The starting design is a 78-residue helical minibinder that rests its second and third helices against the target, an RGS domain-containing protein from Streptococcus.

Target sequence: MELKEFKNIIYDILKKNGFKYIKSKYCFENDELLVFIEFQKSNFSNAYYINYYFVVKDLHKRIEKLTIKVRDFGARFAYYNYEGELVNNEFELEEISKENLTFSIQKELDEEVFSAFNKGIYDYLSYRPIMKKMSSKATKKYLEEQTKYLD

Starting design: MTNFERLHELAASGDRKNYDAILSVIIEIQKELGIDFDILQPYGLAAEVNYLVRKGMSAEELEEFFKRYRDKVRRDKQ

On binder helix 2, Arg16 and Tyr19 meet a target loop at Asn88 and Asn89, while Asp20, Leu23 and Ile27 cover a helical patch formed by target Ile130 and Met134. Binder helix 3 crosses the target's strands, with Ile39 beside target Tyr53 and Phe73 and the backbone of binder Tyr43 hydrogen-bonded to target Arg76. Farther along, binder Glu48 and Tyr51 reach target Phe44.

Every structure and binding outcome here comes from computation, not experiment. Each round makes one or two swaps in the template, the best design so far, and is judged against it.

## Round 1: Ala47Leu

Introduce Ala47Leu and what you get is a steep decline in predicted binding. The binder's alanine, on helix 3, only grazes target Phe44, Tyr49 and Arg76, and with leucine the binder can no longer be placed reliably. The likely reading is that this space is too tight for a large side chain. The starting design remains the template.

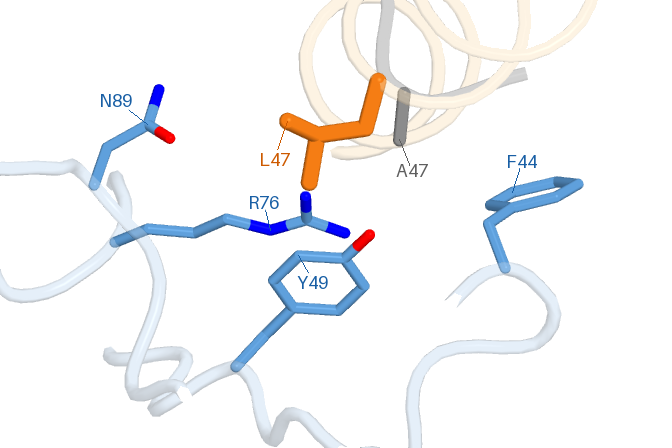
Ala47Leu is laid onto the earlier design's pose, with the old side chain gray, the new one orange, and target Phe44, Tyr49, Arg76 and Asn89 blue. Here and below, any dashes link polar atoms that lie close in one sampled model; the text goes by what most predictions agree on, which may be fewer bonds.

## Round 2: Arg16Pro

The binder carrying Arg16Pro is predicted to outperform the template. Arginine lies against target Asn88, whereas proline meets Leu86 in the same loop. Elsewhere, binder Leu40 gains contact with target Arg71, and binder Ile39 loses target Gly74. Pairing a nonpolar side chain with the target's leucine plausibly helps by shielding both from water. Pro16 joins the template.

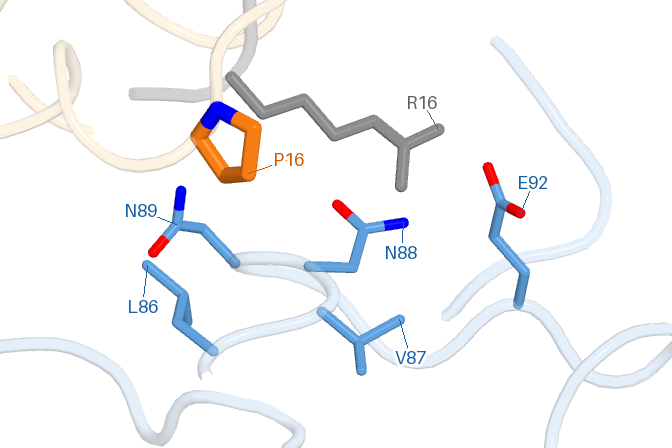
Arg16Pro is shown with target Leu86, Val87, Asn88 and Asn89.

## Round 3: Gly44Asn

Gly44Asn strengthens predicted binding. Glycine, on binder helix 3, has no side chain and only brushes target Arg76. Asparagine hydrogen-bonds to both Gln40 and Arg76 on the target's strands. Its amide can donate and accept hydrogen bonds, which probably explains why it suits this polar spot. The swap is kept.

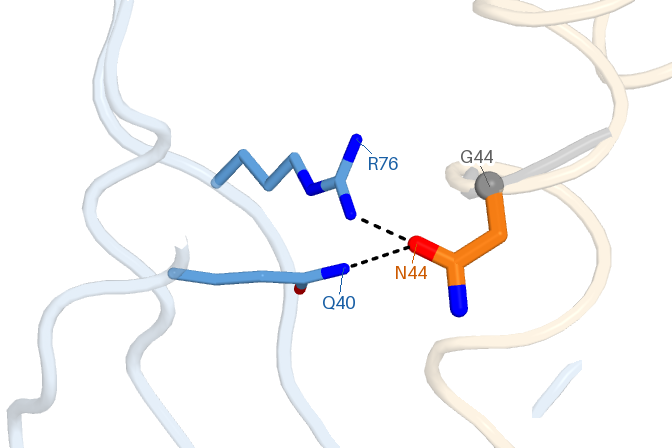
Gly44Asn is shown beside target Gln40 and Arg76.

## Round 4: Asp20Ile and Ile39Asn

Versus the template, the design with Asp20Ile and Ile39Asn is expected to bind far worse. Binder position 20 loses most of its contact with target Ile130. Binder Asn39 keeps isoleucine's contacts with target Arg71 and Phe73, reaches Met134, and hydrogen-bonds to Arg71 and the backbone of Asp72.

New hydrogen bonds may not repay the cost of stripping water from an amide among nonpolar neighbours, though either swap could be responsible. Neither is kept.

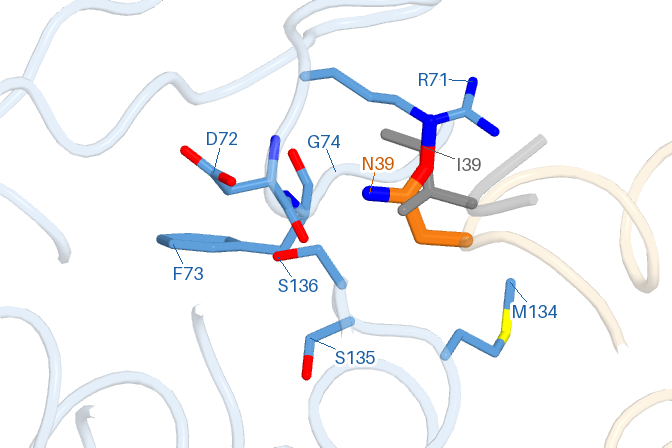
Ile39Asn is shown among target Arg71, Asp72, Phe73 and Met134.

## Round 5: Pro42Phe

With Pro42Phe, modelled binding improves. Proline on binder helix 3 touches target Met134, while phenylalanine spans both Ile130 and Met134. Binder Ile27 also gains target Ile130 and Lys133, although binder Leu40 loses target Asn51 and binder Tyr43 loses target Met134. The ring seems to cover this hydrophobic patch more fully, and Phe42 enters the template.

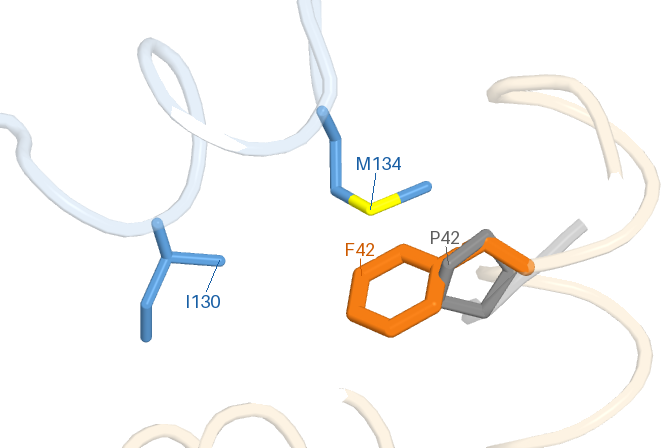
Pro42Phe is shown with target Ile130 and Met134.

## Round 6: Asp76Glu

Introduce Asp76Glu and you get essentially no shift in predicted binding. This binder position lies on helix 4, where neither residue makes lasting contact with the target, and the swap preserves the charge. The template keeps its aspartate.

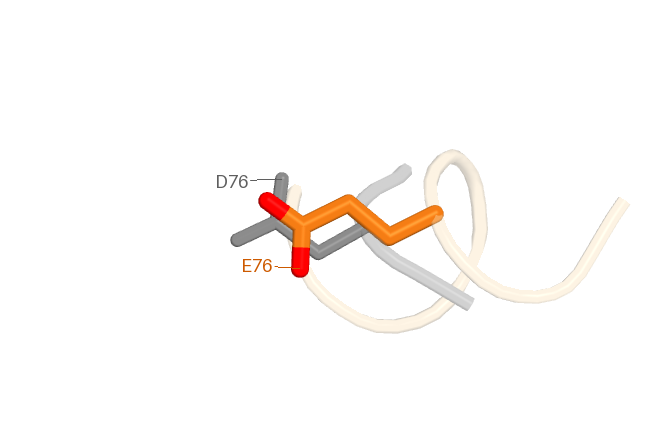
Asp76Glu is shown with no target residue near enough to draw.

## Round 7: Pro16Trp and Ile39His

Carrying Pro16Trp and Ile39His, the binder underperforms the template in predicted binding. Tryptophan lies along target Val87, Asn88 and Asn89, giving up proline's contact with Leu86 and its backbone hydrogen bond to Asn89. Histidine keeps target Arg71 and Phe73 but trades Tyr53 for Gly74.

Binder Tyr19 gains a hydrogen bond to target Asn89, while binder Ile27 and Ala47 lose target Ile130 and Tyr49, respectively. Poorer nonpolar packing may explain the decline, but the swaps cannot be judged separately. Both are dropped.

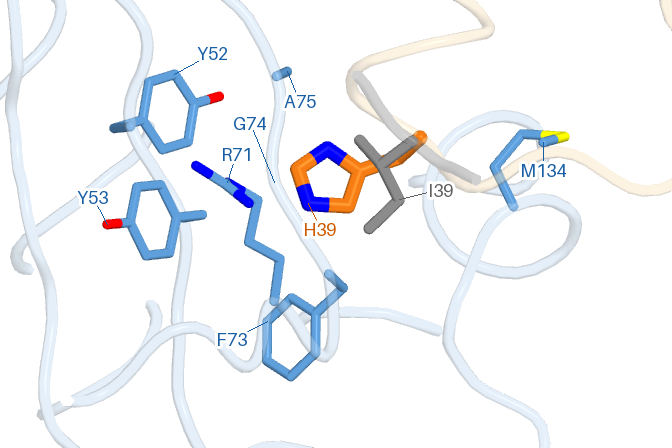
Ile39His is shown among target Tyr53, Arg71, Phe73 and Gly74.

## Round 8: Phe37Ile and Leu40His

Together, Phe37Ile and Leu40His strengthen computed binding. Position 37, in a binder loop, only skims target Met134 with either residue. On helix 3, histidine retains leucine's contact with target Arg71 and adds both packing and a hydrogen bond with Tyr53. Binder Ile39 also picks up target Met134.

Reaching the target's tyrosine is a plausible source of the gain, but neither swap is tested alone. Both go into the template.

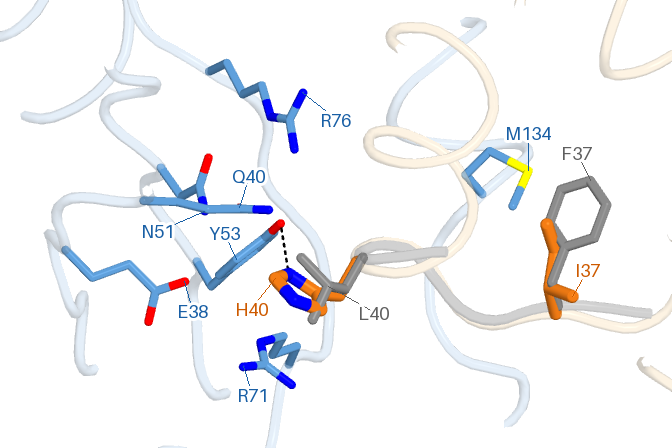
Leu40His and Phe37Ile are shown with target residues including Tyr53, Arg71 and Met134.

## Round 9: Tyr19Thr

Versus the template, Tyr19Thr is predicted to bind about equally well. Tyrosine on binder helix 2 rests against target Asn89, which the shorter threonine hardly reaches. That contact appears to contribute little. Tyr19 stays.

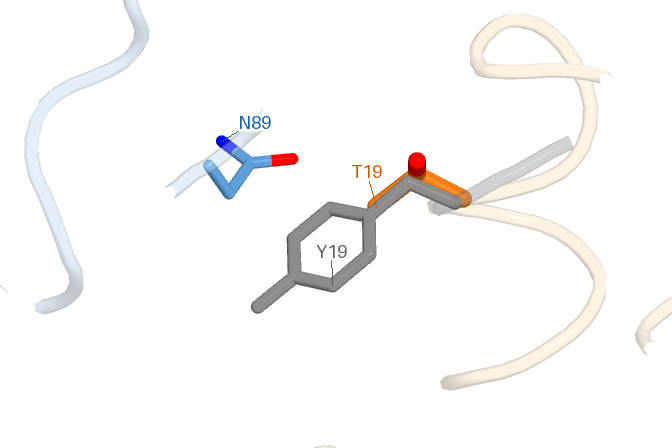
Tyr19Thr is shown beside target Asn89.

## Round 10: Ala47Tyr

With Ala47Tyr, predicted binding suffers badly. The template's alanine now sits against target Tyr49, and putting tyrosine there leaves the binder without a dependable placement. An aromatic ring fares as poorly as leucine does in round 1, which suggests that size is the problem. Ala47 is retained.

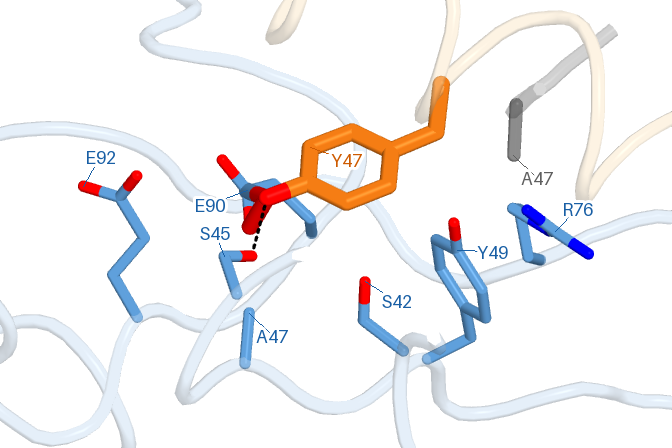
Ala47Tyr is shown with target residues including Ser42, Tyr49 and Arg76.

## Round 11: Pro16Met

Introduce Pro16Met and you get little change in computed binding. Proline contacts target Leu86 and Val87, while methionine contacts Leu86, Asn88 and Asn89. Since a flexible side chain does as well as a rigid ring, their shared nonpolar contact with target Leu86 may matter more than proline's shape. The template keeps Pro16.

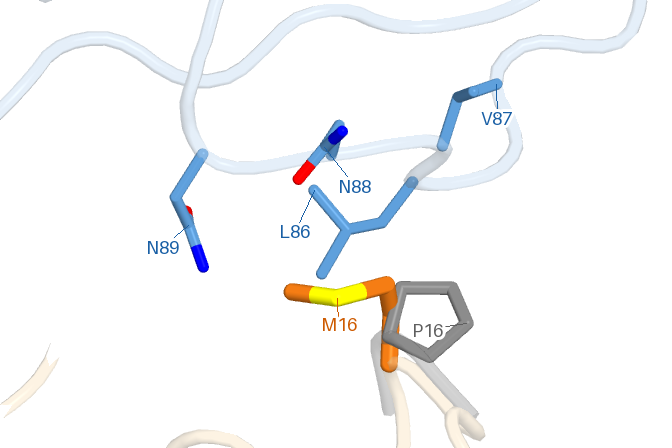
Pro16Met is shown with target Leu86, Val87, Asn88 and Asn89.

## Round 12: Tyr43Phe

The binder carrying Tyr43Phe roughly matches the template in predicted binding. Removing the hydroxyl removes a hydrogen bond to the backbone of target Gly74. The residue still lies over target Ala75 and Arg76, and its own backbone still bonds to Arg76, so the hydroxyl looks dispensable. Tyr43 remains.

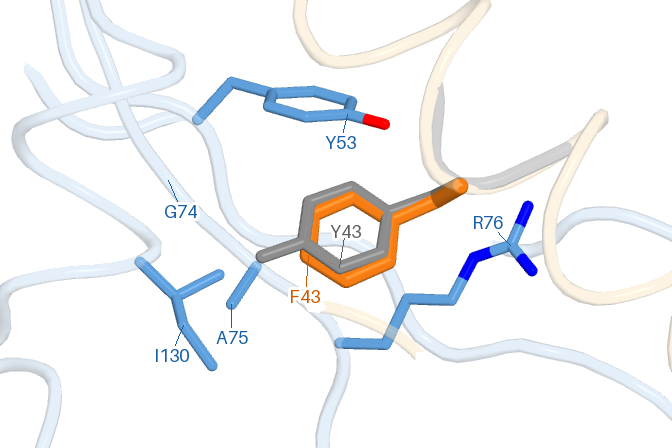
Tyr43Phe is shown near target Gly74, Ala75 and Arg76.

## Round 13: His40Tyr

His40Tyr leaves modelled binding about unchanged. Tyrosine keeps contact with target Tyr53 and Arg71 and adds target Gln40, but lacks histidine's hydrogen bond to Tyr53. Binder Tyr43 also loses its bond to the backbone of target Gly74. Either the added packing compensates or those bonds are worth little. The template keeps His40.

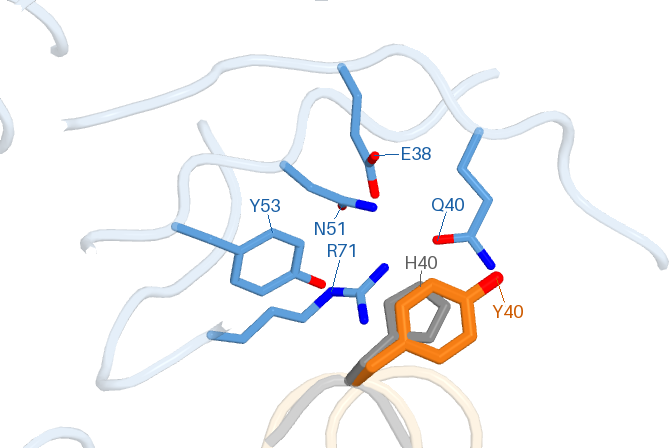
His40Tyr is shown among target Gln40, Tyr53 and Arg71.

## Round 14: Glu48Arg

Versus the template, Glu48Arg is expected to bind about as well. Both side chains lean on target Phe44 from binder helix 3. Reversing the charge makes little difference, perhaps because the ring mainly meets the hydrocarbon stretch that both residues offer. Glu48 stays.

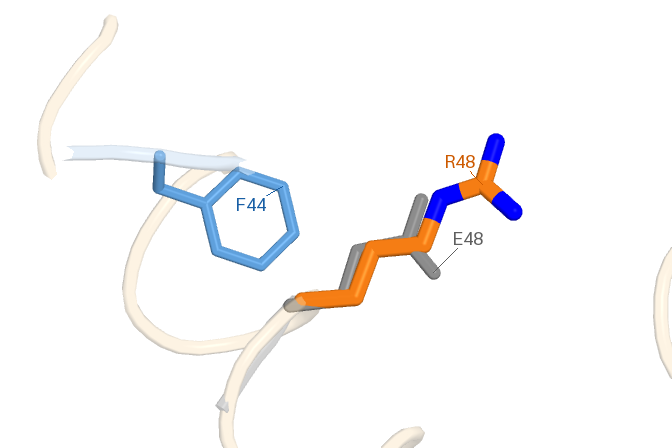
Glu48Arg is shown beside target Phe44.

## Round 15: Phe42Trp

With Phe42Trp, predicted binding suffers. Tryptophan touches target Ile130 and Met134 just as phenylalanine does, so its own contacts do not explain the drop. Binder Ile27, however, loses target Ile130, hinting that the larger ring disturbs neighbouring packing. Phe42 is retained.

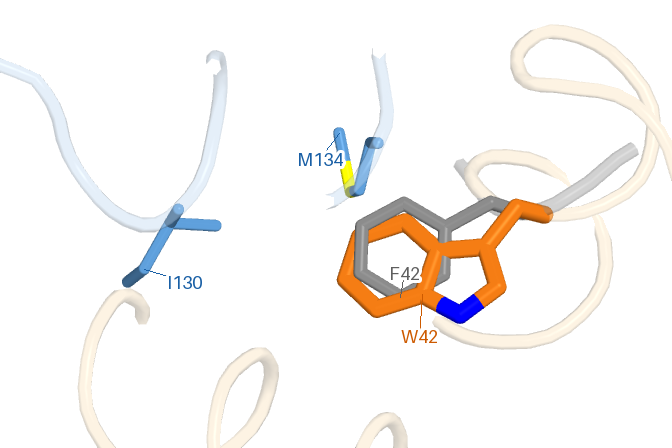
Phe42Trp is shown with target Ile130 and Met134.

## Round 16: Tyr19Leu and Tyr43Arg

Introduce Tyr19Leu and Tyr43Arg and what you get is a sharp fall in predicted binding. In the template, Tyr19 touches target Asn89, while binder Tyr43 engages the target strand from Gly74 to Arg76. The variant has no trustworthy bound arrangement from which to read new contacts.

Position 19 tolerates threonine, so suspicion falls on the arginine, which replaces a ring with a positive charge near target Arg76. The paired swaps leave that unproven, and both are dropped.

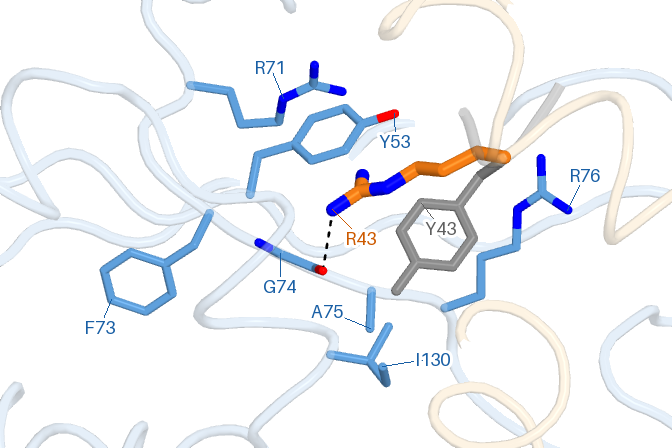
Tyr43Arg is shown with target residues including Gly74, Ala75 and Arg76.

## Round 17: Tyr51Gln

Carrying Tyr51Gln, the binder about matches the template in predicted binding. Glutamine on helix 3 maintains tyrosine's contact with target Phe44, so an aromatic partner seems unnecessary here. The template is unchanged.

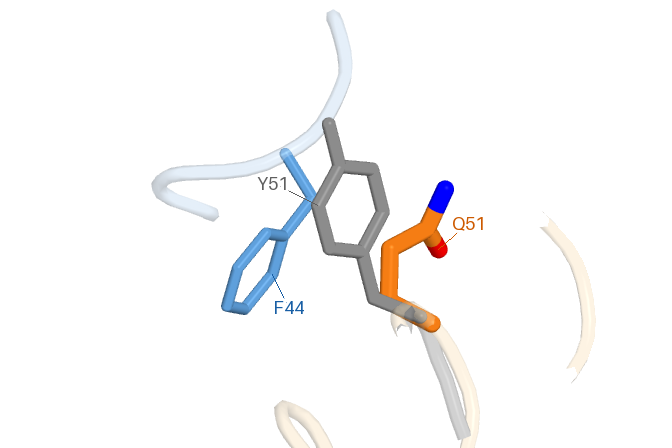
Tyr51Gln is shown beside target Phe44.

## The best design

The best design overall is the template from round 8, which carries Arg16Pro, Phe37Ile, Leu40His, Pro42Phe and Gly44Asn. It is predicted to bind far better than the start, and its interface is modelled with confidence.

Final design: MTNFERLHELAASGDPKNYDAILSVIIEIQKELGIDIDIHQFYNLAAEVNYLVRKGMSAEELEEFFKRYRDKVRRDKQ

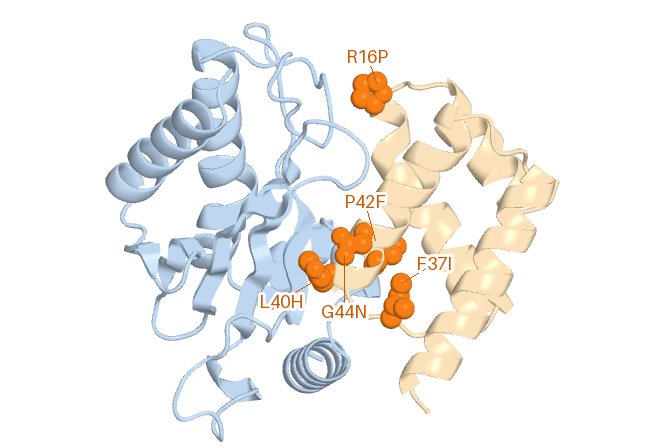
The final complex is shown with the target pale blue, the binder pale orange, and side chains that differ from the start as orange spheres.

## What this target wants

The predictions favor hydrophobic cover for target Ile130 and Met134, supplied by binder Leu23, Ile27 and Phe42. At position 42, phenylalanine does better than either proline or tryptophan. At binder position 16, they favor a nonpolar residue that reaches target Leu86, such as proline or methionine.

Along the target's strands, the favored binder has Ile39 against target Tyr53 and Phe73, histidine or tyrosine at position 40 against target Tyr53 and Arg71, and tyrosine or phenylalanine at 43 over target Ala75 and Arg76. Asparagine at binder position 44 supplies hydrogen bonds to target Gln40 and Arg76. Binder positions 19, 48, 51 and 76 tolerate the single swaps tried.

Above all, the predictions argue against bulk at binder position 47, where alanine fits beside target Tyr49. They also caution against polar replacements for binder Ile39 and arginine at 43, though that evidence comes only from paired swaps.